Biochemist: The target is an acetyltransferase from Legionella feeleii, possibly just one domain of it: MTIIRSAAKQDATALLPLLEQLGYPQNLEDIENRIALFTQQDVYGIAVAEHNKKIIACIAWSTSTIFVSSKIRIHVEALVVDNQYRGQGIGKKLMHFLEGYAKVFCPCIIDLTSGQRRAEDGSHDFYKKLGYLNEGSTAKLYFRKEL

The starting design is an 89-residue minibinder: HSEELRKIVEKVREEAKEKLKKLGLLTDDLRLSVAVEEDGDEVNAEIMLRSKKPIVMFIAYDVPEEDVEAALQEIKDRGIGLYAERMNQ

The predicted pose of the binder on its target:
């Protein structure tokens, strides 16, 4: 049995190894602050997957209004599954959980970005199989500038 | 099986309402959902608690049918606990 649930503040310690695997190692204080932000403000959300009460995965998102649409945007900020638990359908369950959560905000869209490096490990096929498209009117270029 | 599952869901939903009432959290703006989704011989069990701000959701996936009531009781108690914590913010 896998439980996917809204995160609690006390989950912070368990998220450290997951964020390291995602390529974003952080200290405990930074994770605690991020968890507080993502559990206390209604524009953010975070959920964790448990197996035998061990946290093995997480998904984090933000919500926003779209200036030219009445739809709410839900943006996936992070999706990570512990390397030891990959290939067991946990990522699909995390997206199913988020889609269930997002129905509260309908009409809505769920969007995300996935880096070129992730294409080589099958991440793009994963999202395509779940109905996340980058074709036609949904295809967009990503432009970024650091200040 | 479906009728049995419906009776379990209704029982757990009523128990959740009673617990929320005792905690002073059964408010007019609370939306409570307790549900199951059958998937072959297994069940996905769900609780969601929502008011104006906090949304708390738990889903137990791939629950054997014989364990559904225990799973619903667990996610109910843990879900209400987390909801209460967020309402005290």
């Amino acid at each position: 049995m896998t439980i996917i649930r809204s995160a609690a503040k006390q989950d912070a310690t368990a998220l450290l190894p997951l964020l390291e695997q995602l390529g974003y190692p952080q200290n405990l204080e930074d994770i605690e602050n991020r968890i507080a932000l993502f559990t206390q403000q209604d524009v953010y959300g975070i959920a964790v997957a448990e197996h035998n009460k061990k946290i093995i995965a997480c998904i984090a998102w933000s919500t926003s209004t779209i200036f030219v649409s009445s739809k709410i945007r839900i943006h996936v900020e992070a999706l990570v599954v512990d390397n030891q638990y990959r290939g067991q359908g946990i990522g699909k369950k995390l997206m199913h959980f988020l889609e269930g959560y997002a129905k509260v905000f309908c009409p809505c869209i769920i969007d995300l970005t996935s880096g070129q490096r992730r294409a080589e490990d099958g991440s793009h096929d994963f999202y395509k199989k779940l109905g996340y498209l980058n074709e036609g009117s949904t295809a967009k270029l990503y432009f970024r500038k650091e200040l | 099986h479906s009728e049995e599952l419906r009776k379990i869901v209704e029982k757990v939903r009523e128990e959740a309402k009673e617990k929320l009432k005792k905690l002073g959290l059964l408010t007019d703006d609370l939306r409570l959902s307790v549900a199951v989704e059958e998937d072959g011989d297994e069940v996905n069990a769900e609780i969601m608690l929502r008011s104006k701000k906090p949304i708390v959701m738990f889903i137990a996936y791939d629950v054997p049918e014989e364990d559904v009531e225990a799973a619903l009781q667990e996610i109910k108690d843990r879900g209400i606990g987390l909801y209460a914590e967020r309402m005290n913010q």

Where do the two meet?

Structural biologist: All structures and outcomes here are computed, not measured. The binder's third strand runs antiparallel to the target's N-terminal strand, with binder Met57, Ile59 and Tyr61 forming backbone hydrogen bonds to target Ser6, Ile4 and Thr2. Binder side chains also cover a neighbouring target helix, from Lys93 to Phe105, while the binder's second helix reaches target Ser6, Ala7, Ala8 and Glu50.

Biochemist: The first trial is Met48Phe + Phe58Trp, in the binder's second and third strands. What happens?

Structural biologist: It ranks worse than the starting design. Phe48 rests against target Val104 as the methionine does, and Trp58 keeps the phenylalanine's contact with target Arg5 while also reaching Ile3. The bulkier rings may fit less comfortably, but the contacts show no clear cause.

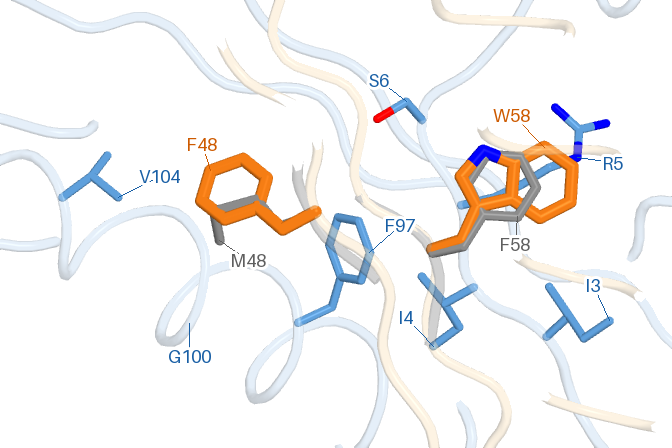
Met48Phe + Phe58Trp, with old side chains in gray, new ones in orange and target residues, including Ile3, Arg5 and Val104, in blue. Dashes in these pictures mark polar contacts in a single prediction; a bond that most other predictions lack is treated as absent in the text.

Biochemist: What about Leu82Ile + Glu85Lys, in the second helix?

Structural biologist: Predicted affinity falls. Binder Leu82 sits snugly against target Ser6 and Ala8, whereas isoleucine only grazes them and Arg5. Position 85 skims target Gln10 with either side chain. Isoleucine branches closer to the backbone, which could explain the looser fit, though this trial cannot separate the two changes.

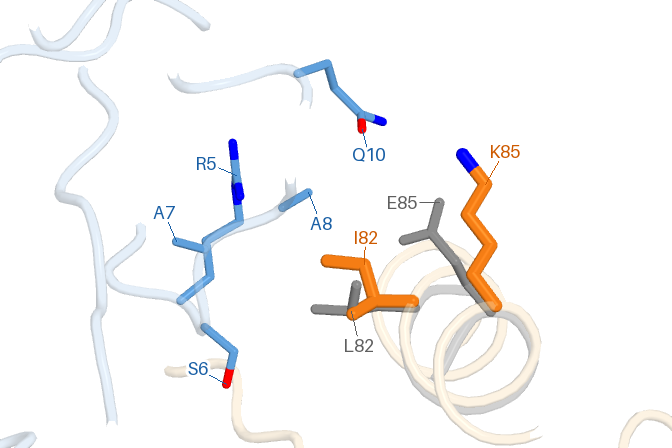
Leu82Ile + Glu85Lys beside target Ser6, Ala8 and Gln10.

Biochemist: And Phe58Tyr, which adds a hydroxyl to the ring?

Structural biologist: The ranking is about the same, so the starting design stays. Tyr58 still lies against target Arg5 and adds Ile3, and binder Gln89 settles against target Gln40. Meanwhile, binder Met48 and Arg50 lose target Val104, and binder Met57 loses target Gly100. The gains and losses may cancel.

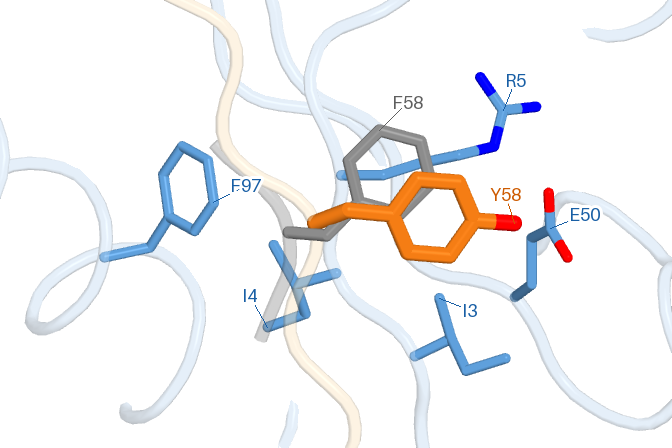
Phe58Tyr with target Ile3, Arg5 and Glu50.

Biochemist: How does Asp62Trp + Gln89Asp fare, with both changes in loops?

Structural biologist: It ranks far worse. The starting design has a salt bridge from Asp62 to target Lys93 and a hydrogen bond from Gln89 to target Gln40. The variant cannot be placed reliably on the target, so its contacts are unknown. Tryptophan cannot form that salt bridge, which is one plausible cost.

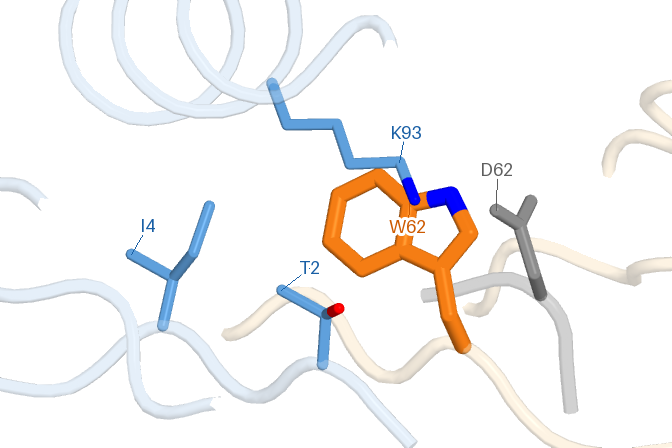
Asp62Trp with target Thr2, Ile4 and Lys93.

Biochemist: What does Ile59Tyr do in the third strand?

Structural biologist: That change is expected to reduce affinity. Tyr59 retains the backbone hydrogen bond to target Ile4 and the contact with Phe97, and it also reaches His96. The contacts alone don't explain the drop; perhaps the polar hydroxyl is poorly accommodated against the target helix.

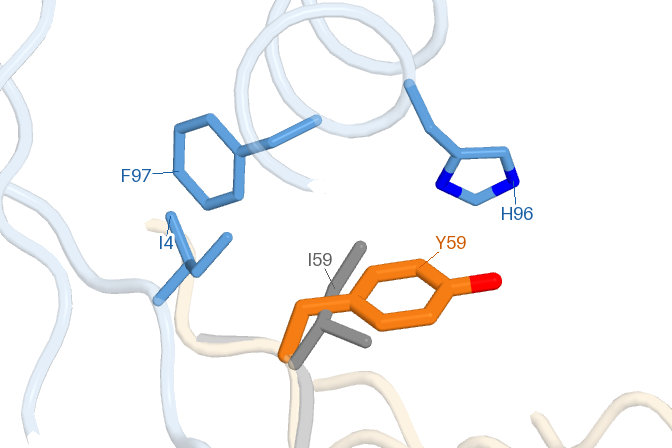
Ile59Tyr beside target Ile4, His96 and Phe97.

Biochemist: In the same strand, what about Ile55Val + Ala60Asp?

Structural biologist: Predicted affinity falls sharply, and no dependable arrangement of the complex emerges. Binder Ile55 normally nestles against target Tyr101 and Phe105, and binder Ala60 against target Met1. Valine offers those rings less hydrophobic surface, and aspartate brings a charge to a nonpolar contact. Either or both could be responsible.

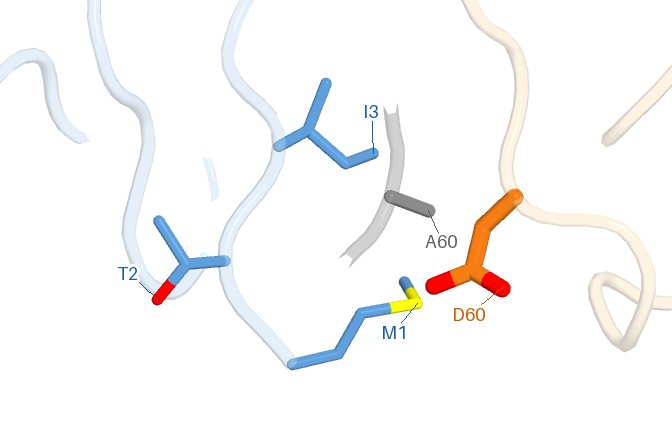
Ala60Asp, with the variant laid onto the earlier design's pose, near target Met1, Thr2 and Ile3.

Biochemist: What comes of Phe58Tyr + Ile75Leu?

Structural biologist: The pair ranks far worse, with a placement too uncertain to read contacts from. Ile75, in the binder's second helix, only brushes target Ile3 in the starting design. Since Phe58Tyr alone is roughly neutral, suspicion falls on Ile75Leu or the combination, perhaps through altered packing within the binder.

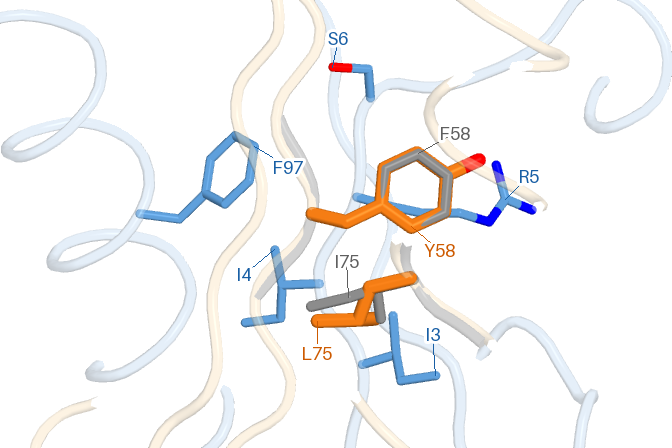
Phe58Tyr + Ile75Leu with target Ile3, Ile4 and Arg5.

Biochemist: And Val56Lys + Phe58Tyr, both in the third strand?

Structural biologist: This trial ranks worse. Binder Val56 has only glancing contact with target Ser6, and lysine adds equally faint contacts with Ala7 and Thr39. Position 58 stays against target Arg5, but binder Arg86 loses its hydrogen bond to the backbone of target Ala7. The new positive charge might be pushing that arginine aside.

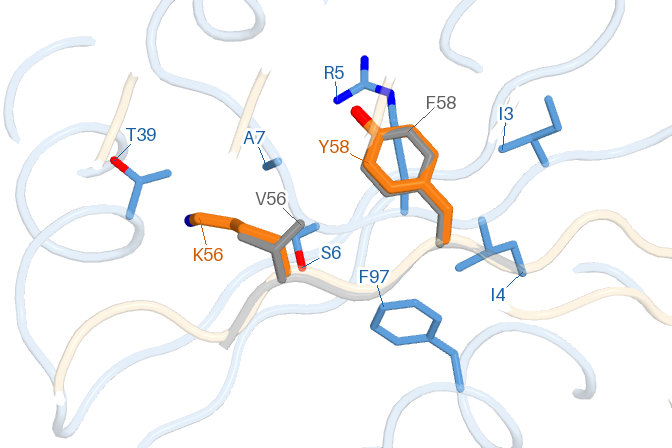
Val56Lys + Phe58Tyr near target Arg5, Ser6, Ala7 and Thr39.

Biochemist: What is the effect of Asp62Tyr, in the loop after that strand?

Structural biologist: It is expected to reduce affinity greatly. Tyrosine leans against target Lys93, but the salt bridge is gone. Elsewhere, binder Ala71 picks up target Met1, while contacts with target Val104 and Gly100 disappear. Those also disappear with the roughly neutral Phe58Tyr, so the missing negative charge is the likelier cause. That would fit the Asp62Trp trial too.

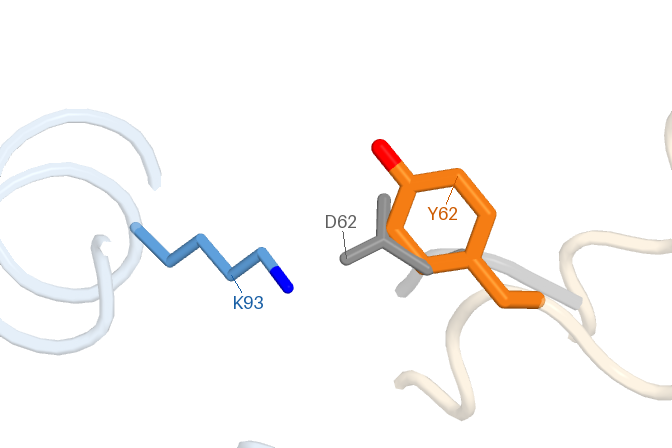
Asp62Tyr beside target Lys93.

Biochemist: Back at position 59, how does Ile59Phe compare?

Structural biologist: Predicted affinity is essentially unchanged, and isoleucine stays. Like tyrosine, phenylalanine keeps the backbone bond to target Ile4 and touches both His96 and Phe97. Binder Met48 loses target Val104, and binder Tyr61 loses its hydrogen bond to the backbone of target Lys93. A ring seems tolerable here, which points to the hydroxyl as the trouble with Tyr59.

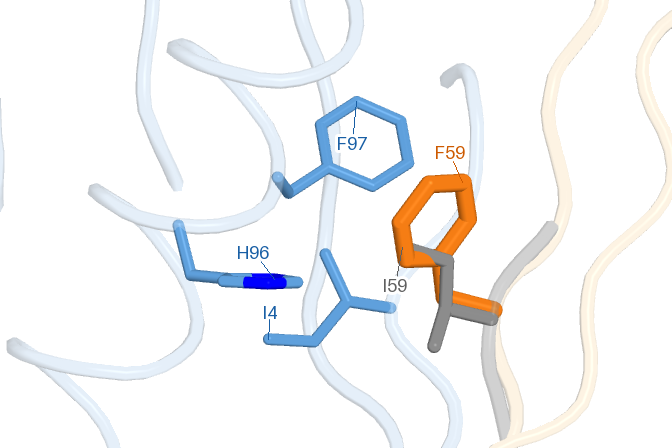
Ile59Phe with target Ile4, His96 and Phe97.

Biochemist: What about Glu42Leu, in the second strand?

Structural biologist: It ranks better and becomes the best design so far. Neither glutamate nor leucine makes a lasting contact with the target, so the interface offers no direct explanation. Leucine might suit the strand better, or removing a negative charge might help.

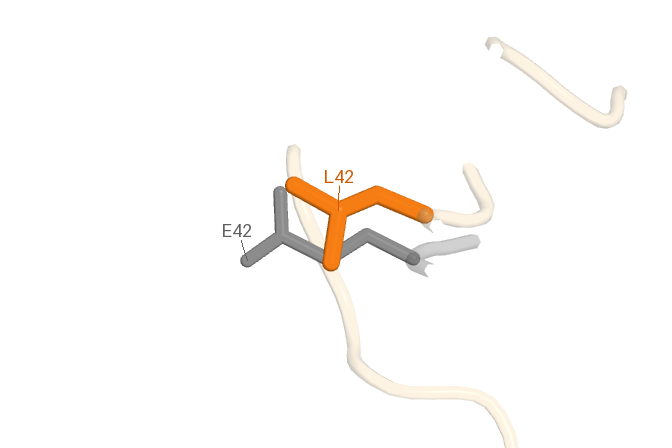
Glu42Leu, with no target residue close enough to be drawn.

Biochemist: With Leu42 carried forward, what does Glu4Arg + Lys22Arg do?

Structural biologist: Predicted affinity rises, and both changes join the best design so far. They lie in the binder's first helix, with no persistent target contact before or after. Together they make the binder less negative and could alter salt bridges within it, but that is conjecture, and neither can be credited alone.

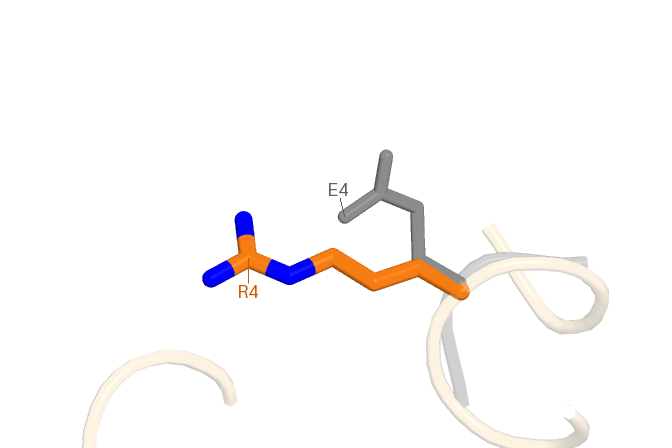
Glu4Arg in the binder, with no target residue near enough to show.

Biochemist: And Ser33Thr, in the first strand?

Structural biologist: It ranks about level with the best design so far and is not kept. Neither side chain steadily engages the target. Threonine generally favors strands, but that brings no evident benefit here.

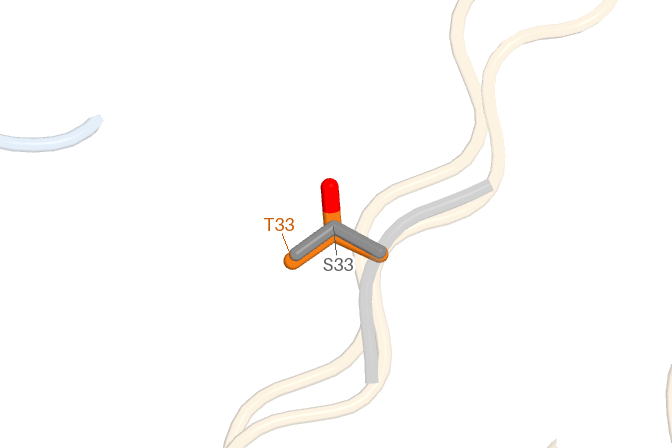
Ser33Thr, with no target residue within drawing range.

Biochemist: How does Ala60Pro + Glu85Leu turn out?

Structural biologist: Predicted affinity falls steeply, and the variant has no trustworthy docked position. In the best design so far, Ala60 touches target Met1, and binder Glu85 now hydrogen-bonds to target Gln10. Leucine's side chain cannot make that bond. Proline lacks an amide hydrogen and restricts the backbone, so it could distort the pairing strand. The two effects cannot be disentangled.

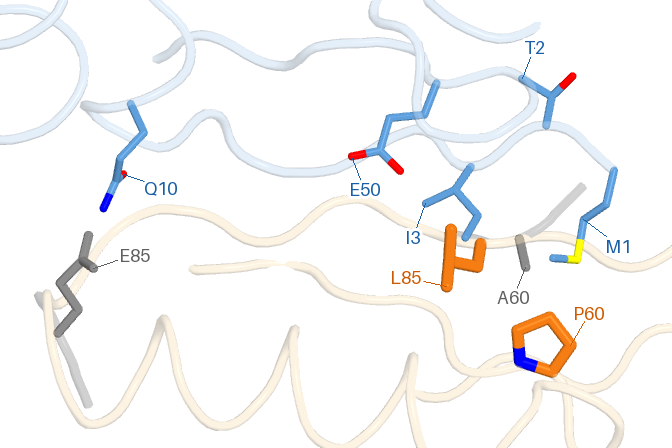
Ala60Pro + Glu85Leu, with the variant laid onto the earlier design's pose, near target Met1, Thr2 and Gln10.

Biochemist: What happens with Phe58Lys?

Structural biologist: It ranks far worse. Lysine still lies along target Arg5, but it puts a positive charge beside another, where phenylalanine offers a neutral ring. Binder Glu37 also loses a hydrogen bond to target His96, and binder Leu82 loses target Ala8. Repulsion is a likely contributor, consistent with uncharged tyrosine being tolerated on its own.

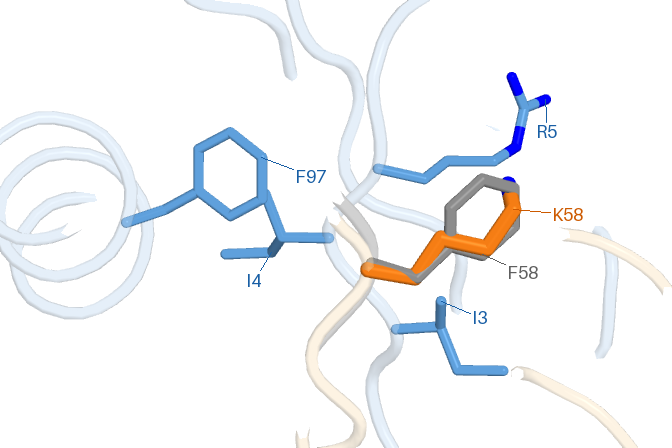
Phe58Lys beside target Ile3, Ile4 and Arg5.

Biochemist: What about Glu37Lys + Leu82Pro, in the first strand and second helix?

Structural biologist: Together they are expected to reduce affinity substantially. Binder position 37 gives up its hydrogen bond to target His96, and position 82 no longer holds target Ser6 and Ala8. Hydrogen bonds from binder Tyr61 and Arg86 to the target backbone, at Phe97 and Ala7 respectively, go as well. Proline may disturb the helix, though the charge reversal could matter too.

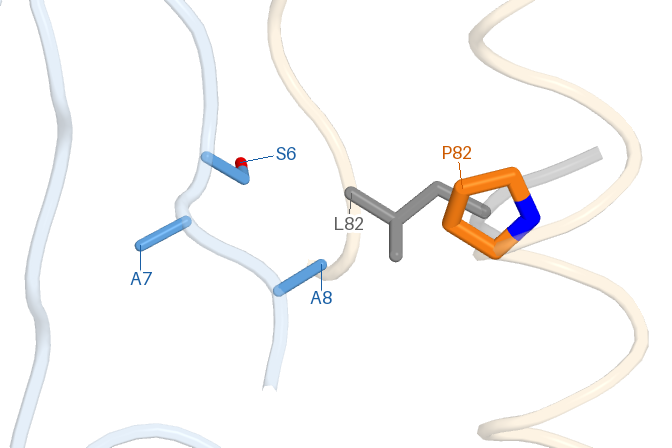
Leu82Pro with target Ser6, Ala7 and Ala8.

Biochemist: In those same two segments, how does Ala35Gly + Arg78Gly do?

Structural biologist: This pair ranks worse. Binder Arg78 forms a salt bridge with target Glu50, despite lying near the target's positive Arg5 and Lys53. Glycine removes both attraction and repulsion, while binder Glu74 gains contact with target Ile3. Position 35 has no stable target contact either way. The cost could come from the lost bridge or from glycines loosening the fold.

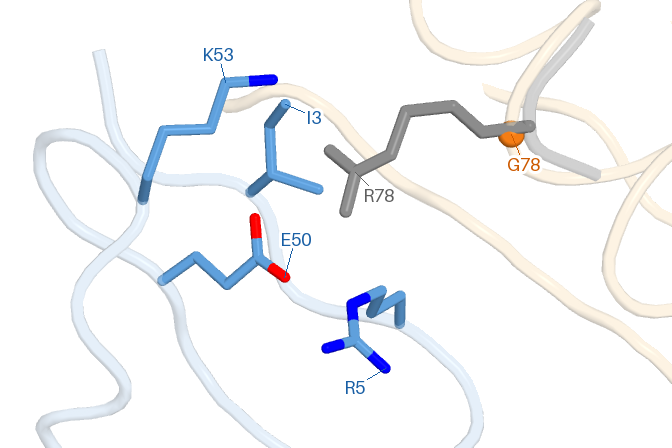
Arg78Gly near target Arg5, Glu50 and Lys53.

Biochemist: And Pro54Ala, in the third strand?

Structural biologist: It is expected to enhance affinity and is carried forward. Neither residue is in sustained contact with the target, so any explanation is indirect. Alanine restores an amide hydrogen and frees the backbone next to binder Ile55, which may help the pairing strand settle.

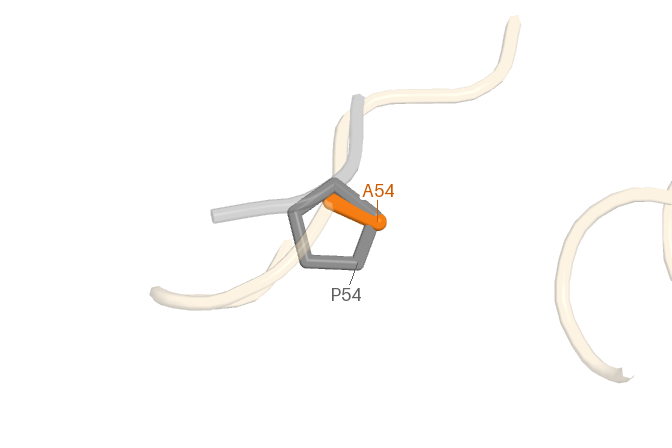
Pro54Ala, with no target residue close enough to appear.

Biochemist: Which design is best overall?

Structural biologist: The one carrying Glu4Arg + Lys22Arg + Glu42Leu + Pro54Ala: HSERLRKIVEKVREEAKEKLKRLGLLTDDLRLSVAVEEDGDLVNAEIMLRSKKAIVMFIAYDVPEEDVEAALQEIKDRGIGLYAERMNQ

It ranks far better than the start, and its interface is predicted with confidence, although none of the changed residues steadily touches the target.

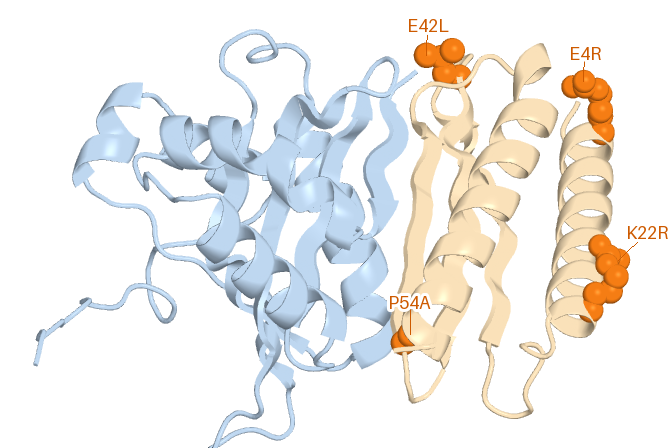
The whole final complex, with the target in pale blue, the binder in pale orange and side chains that differ from the start as orange spheres.

Biochemist: So what does this target want from a binder?

Structural biologist: The predictions favor a regular strand that pairs with target Thr2, Ile4 and Ser6 and carries mostly hydrophobic side chains. Binder Ile55, Met57 and Ile59 cover the target's aromatic patch of Phe97, Tyr101 and Phe105, with binder Met48 and Arg50 against target Val104. Binder Tyr61 adds packing and hydrogen bonds around target Lys93 and His96, and small Ala60 meets target Met1. Binder position 58 suits phenylalanine or tyrosine beside target Arg5, and position 59 suits isoleucine or phenylalanine.

Around that strand, they favor keeping binder Asp62 opposite target Lys93. Paired changes give less direct support for binder Glu37 at target His96, binder Arg78 at target Glu50 and binder Leu82 against target Ser6 and Ala8.

They disfavor lysine at binder position 58, tyrosine at 59, aromatic residues at 62, and probably proline in the pairing strand or the contacting helix. Larger rings at the interface bring no predicted gain. For this binder, the predictions favor preserving the contact residues and refining positions that don't touch the target.